Client: How does a nanobody grip a surface where positively charged lysine and arginine sit among greasy side chains? My target is the flagellar protein FlbD from Bacillota.

The target sequence: MIQLTRINGKAFTLNALLIEQVEALPDTTISLTTGKKIIVKDTEYEVTKKTRAFYKEIGLFASNMTEKGAQDV

The starting nanobody: EVQLVESGGGVVQPGRSLRLSCAASGFLLSDYDNHWVRQAPGKGLEWIGNIDQDGNTEYNPSLKSLVTISRDDSTNTLYLQMNSLRAEDTAIYYCAREDVDYYEPFGPAVYYYSWGKGTLVTVSS

Consultant: It has to cover the nonpolar patches while leaving the charges access to water or a polar partner. All structures and binding outcomes here are computational estimates, and none has been measured. Numbering runs sequentially along each chain, not by an antibody scheme. Each round is compared with the working design, the best so far.

Client: What comes of Y103W, F106V, P108F and A109I in the third binding loop, CDR3?

Consultant: Predicted binding is weaker, so they are dropped. Neither this variant nor the start can be placed reliably on FlbD, so contacts offer no explanation.

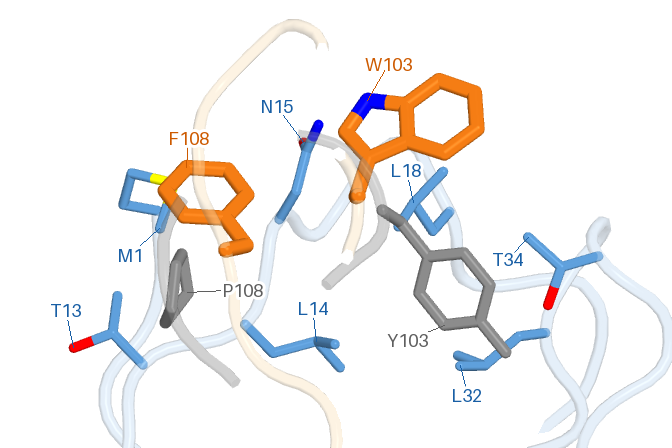
P108F and Y103W near target Met1, Asn15 and Leu18, with old side chains gray, new ones orange and target residues blue. Each close-up shows one of several predicted models, with close polar atoms joined by dashes; the text follows the consensus of the predictions, so the two can differ.

Client: And D101T alone, in the same loop?

Consultant: It is predicted to weaken binding, and the start stays. Threonine removes a negative charge, but both poses are too uncertain to show why that matters.

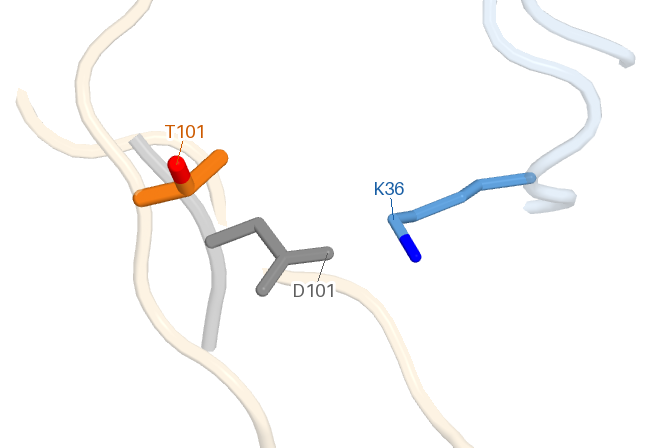
D101T beside target Lys36.

Client: What about A109P, also in CDR3?

Consultant: This variant is predicted to bind more tightly and becomes the working design. A credible pose emerges, with Pro109 just grazing target Phe12 and Thr13. Proline restricts the backbone, so the benefit may come from loop shape.

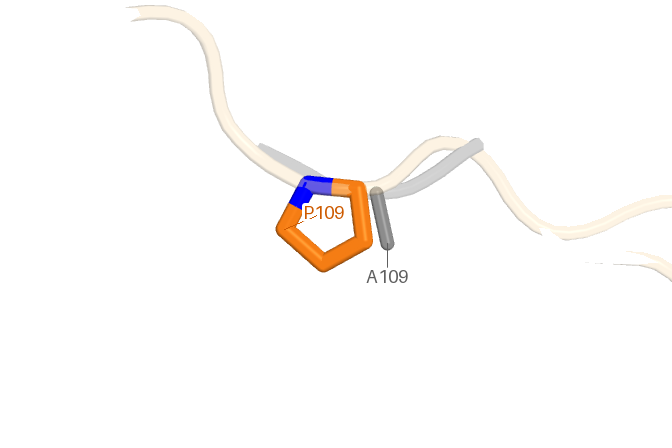
A109P, with no target residue near enough to draw.

Client: Does L28T, in CDR1, matter?

Consultant: Predicted binding is essentially unchanged, so Leu28 stays. Neither side chain makes lasting contact with FlbD.

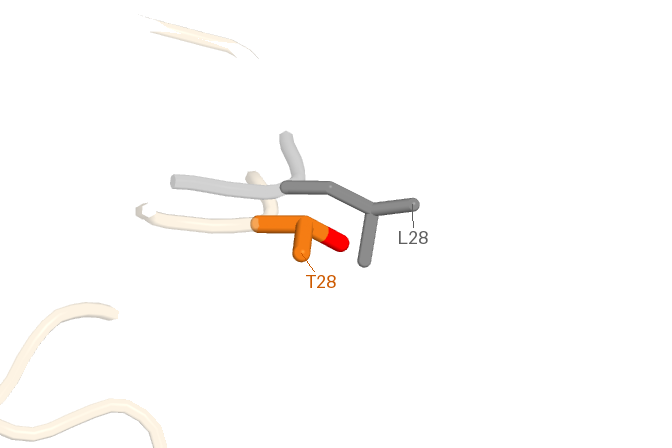
L28T, with no target residue near enough to draw.

Client: How about D101F, Y111R, Y112W and Y113L in CDR3?

Consultant: Predicted binding is much weaker, and the set is discarded. In the working design, Asp101 brushes target Lys36, while Tyr111, Tyr112 and Tyr113 rest against target Arg6, Lys36 and Ile7 respectively. The variant has no dependable pose. Arginine beside target Arg6 may be repelled, though any of the four changes could be responsible.

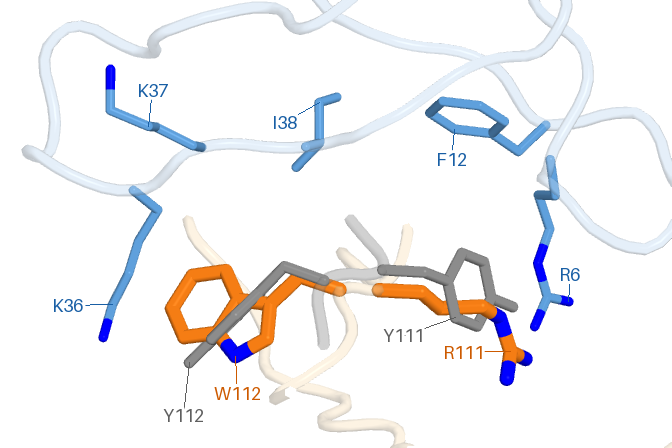
Y112W and Y111R laid onto the earlier pose, near target Arg6, Phe12 and Lys36.

Client: And D101T, P108T, Y111F and Y112E?

Consultant: Predicted binding stays about level, so none is kept. Binder Glu112 retains the contact with target Lys36 and adds a salt bridge, and Phe111 reaches target Phe12 as well as Arg6. Binder Tyr103 and Val110 newly meet target Lys36 and Leu32. However, position 101 loses its light touch, position 108 keeps target Met1 but leaves Thr13, and binder Glu104 loses its hydrogen bond to target Asn15. Gains and losses may cancel.

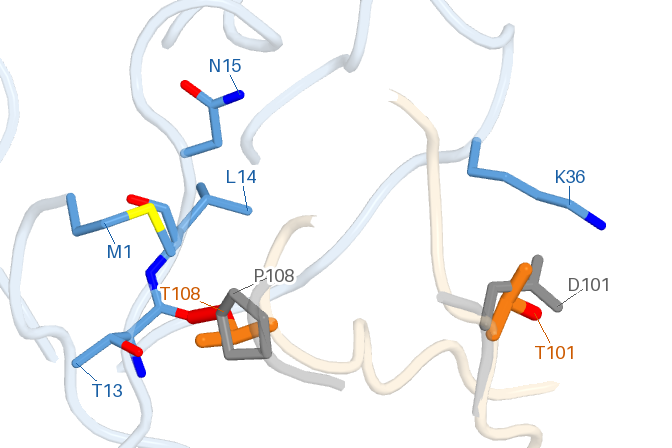
P108T and D101T near target Met1, Thr13 and Lys36.

Client: What if D101T comes with P109Y?

Consultant: The pair is predicted to weaken binding greatly and is dropped. The old residues only skim target Lys36, Phe12 and Thr13, yet replacing them leaves the pose uncertain. Those faint contacts do not explain the loss.

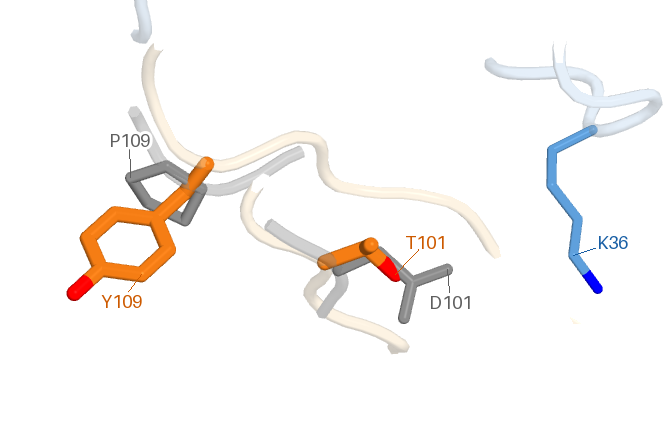
P109Y and D101T, with target Lys36.

Client: What about E58M, in CDR2, with Y111V?

Consultant: Predicted binding is far weaker, so the working design stands. Binder Glu58 forms a salt bridge with target Lys10, and Tyr111 lies against target Arg6. Methionine lacks the charge and valine the ring; either loss might explain why no clear pose remains.

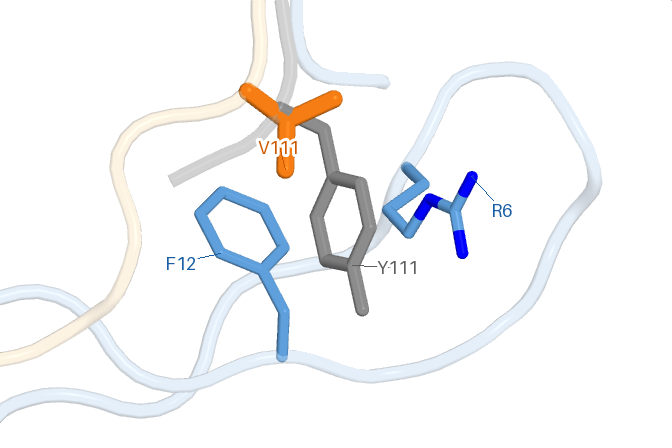
Y111V laid onto the earlier pose, near target Arg6 and Phe12.

Client: And D101T, P108T, P109Y and Y112T together?

Consultant: They are predicted to strengthen binding, and all four carry forward. Thr101 sits against target Lys36, which aspartate only brushes, and Thr112 preserves contact with that lysine. Thr108 keeps target Met1 and trades Thr13 for Leu14, while Tyr109 stays peripheral. Binder Val110 gains target Leu32, though Glu104 loses its hydrogen bond to target Asn15. Since D101T with P109Y fares badly, P108T, Y112T or both appear to make the difference.

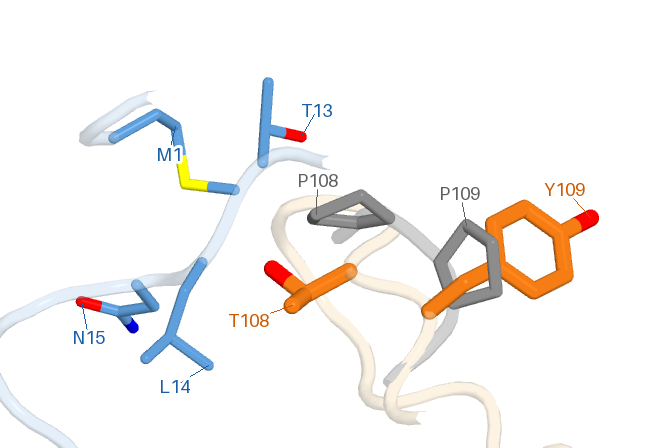
P108T and P109Y near target Met1, Thr13 and Leu14.

Client: From there, what do F106V and Y111H do?

Consultant: The variant is predicted to bind much more weakly and is set aside. Binder Phe106 lies on target Asn15, and Tyr111 now spans target Arg6 and Phe12. The smaller replacements give no reliable pose, perhaps because they cover too little surface.

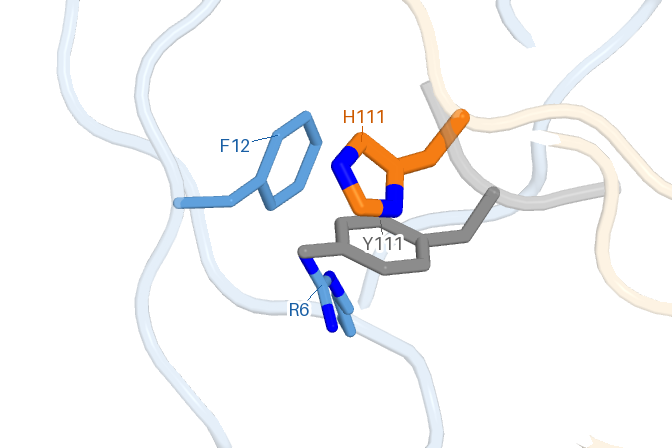
Y111H beside target Arg6 and Phe12.

Client: Suppose Y111H comes with Y109F instead?

Consultant: Again predicted binding is much weaker, and neither is kept. The pose becomes uncertain. Binder Tyr109 only grazes target Phe12 and Thr13, so suspicion falls on the recurring histidine, which may suit target Arg6 and Phe12 poorly. Neither round isolates it.

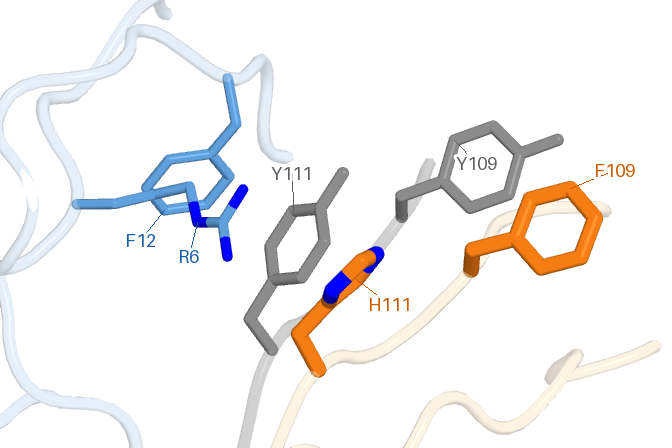
Y111H and Y109F laid onto the earlier pose, near target Arg6 and Phe12.

Client: What about P105G with Y111F?

Consultant: Predicted binding is much stronger, and both join the working design. Phe111 keeps tyrosine's contacts with target Arg6 and Phe12, so the hydroxyl seems dispensable. CDR3 position 105 has no persistent contact before or after, but neighbouring Phe106 gains a backbone hydrogen bond to target Asn15 and contact with target Leu18. Glycine may let the loop settle closer, although the credit cannot be divided.

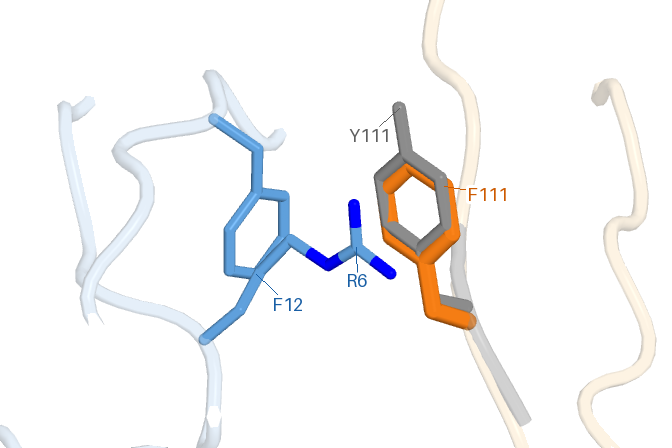
Y111F beside target Arg6 and Phe12.

Client: And F106Y, V110I, F111N and Y113W?

Consultant: These are predicted to weaken binding sharply and are rejected. The old residues cover target Asn15, Leu18, Leu32, Arg6, Phe12 and Ile7; the variant cannot be placed with confidence. Losing the ring at 111 is one plausible cause, and crowding by the other three is another.

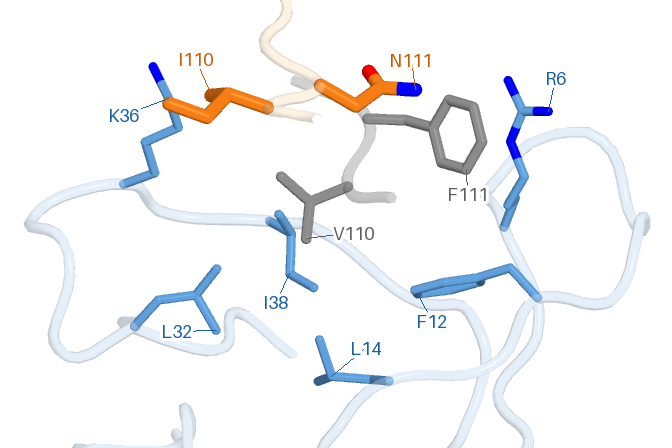
F111N and V110I laid onto the earlier pose, near target Arg6, Phe12 and Leu32.

Client: How do T108D and Y109Q fare?

Consultant: Predicted binding is far weaker, so both are dropped. Thr108 now hydrogen-bonds to the backbone of target Thr13 and leans on Leu14, whereas Asp108 meets only target Met1. Position 109 stays marginal. Binder Phe106 loses its hydrogen bond and target Leu18, and Tyr103 leaves target Lys36. A carboxylate may sit poorly beside leucine and shift the loop, but glutamine could contribute.

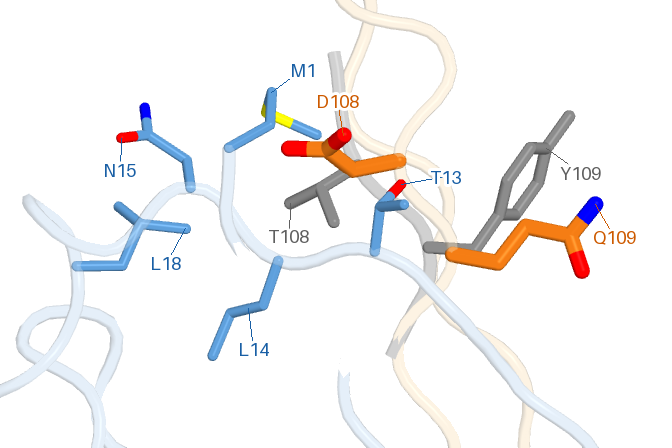
T108D and Y109Q near target Met1, Thr13 and Leu14.

Client: What of T101E, F106L, T108W and V110Y?

Consultant: That design is predicted to bind far more weakly and is not adopted. The old contacts with target Lys36, Asn15, Leu18, Thr13, Leu14 and Leu32 give way to an unresolved pose. Tryptophan and tyrosine may be too bulky where threonine and valine fit.

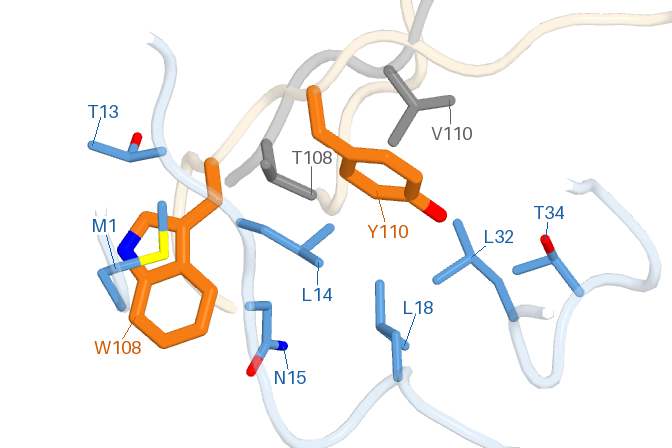
V110Y and T108W near target Thr13, Leu14 and Leu32.

Client: And E98T, T101Y, Y103L and T108D, all in CDR3?

Consultant: Much weaker binding is predicted, so the working design stays. The changes remove binder Glu98's salt bridge with target Arg6, and Tyr103, which hydrogen-bonds to target Thr34 and lies against Leu18 and Lys36. Both contacting threonines go too. With no trustworthy new pose, the causes cannot be separated.

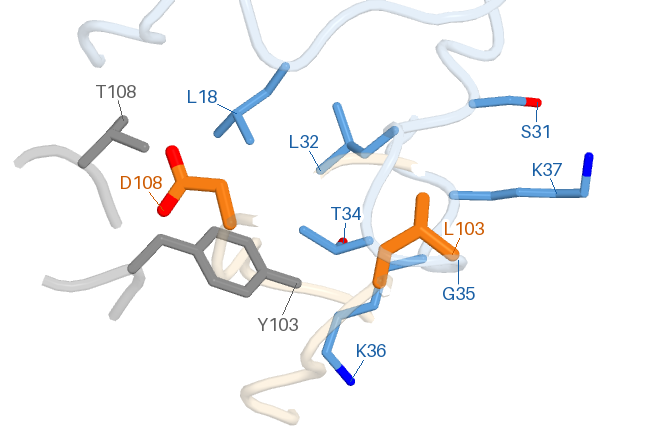
Y103L and T108D laid onto the earlier pose, near target Leu18, Thr34 and Lys36.

Client: What does T101R do alone?

Consultant: It is predicted to weaken binding greatly, so threonine stays. Arg101 fails to hold threonine's contact with target Lys36, and binder Tyr103 loses that lysine too. A long, positive side chain probably fits badly beside another positive charge.

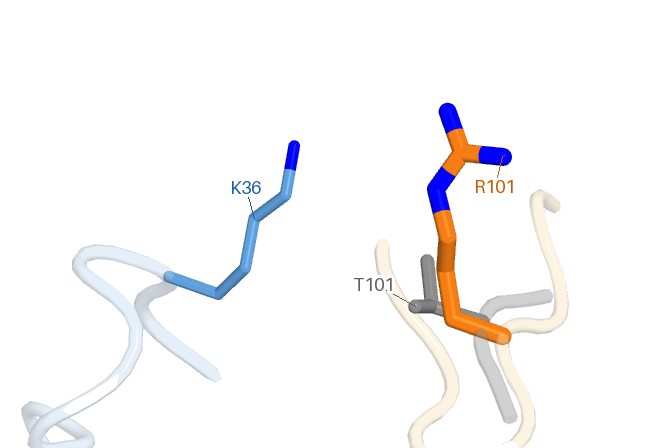
T101R beside target Lys36.

Client: Which design comes out best?

Consultant: The one carrying D101T, P105G, P108T, A109Y, Y111F and Y112T. It is predicted to bind far more tightly than the start, with moderate confidence in the interface.

Its sequence: EVQLVESGGGVVQPGRSLRLSCAASGFLLSDYDNHWVRQAPGKGLEWIGNIDQDGNTEYNPSLKSLVTISRDDSTNTLYLQMNSLRAEDTAIYYCAREDVTYYEGFGTYVFTYSWGKGTLVTVSS

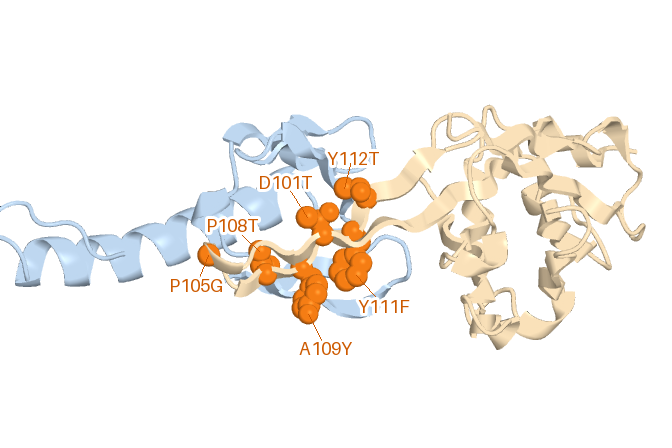
The whole final complex, with FlbD pale blue, the nanobody pale orange and side chains that differ from the start as orange spheres.

Client: So what does FlbD want from a binder?

Consultant: The predictions favor acidic partners for two target charges: binder Glu58 for Lys10 and Glu98 for Arg6. They favor aromatic rings too, with Phe111 on target Arg6 and Phe12, Phe106 on target Asn15 and Leu18, Tyr113 on target Ile7, and Tyr103 hydrogen-bonding to target Thr34.

Compact side chains fill in: Thr101 and Thr112 at target Lys36, Thr108 at target Thr13 and Leu14, and Val110 at target Leu32. In the binder's framework, never varied here, Leu45 meets target Asp27, Ile39 and Lys41, and Trp47 meets target Ile7 and Asn8.

The predictions argue against arginine at binder position 101 and, less directly, against small or polar replacements for Phe111 and charge or bulk at 108. They also favor judging loop changes in combination, since D101T loses alone yet belongs to the best design.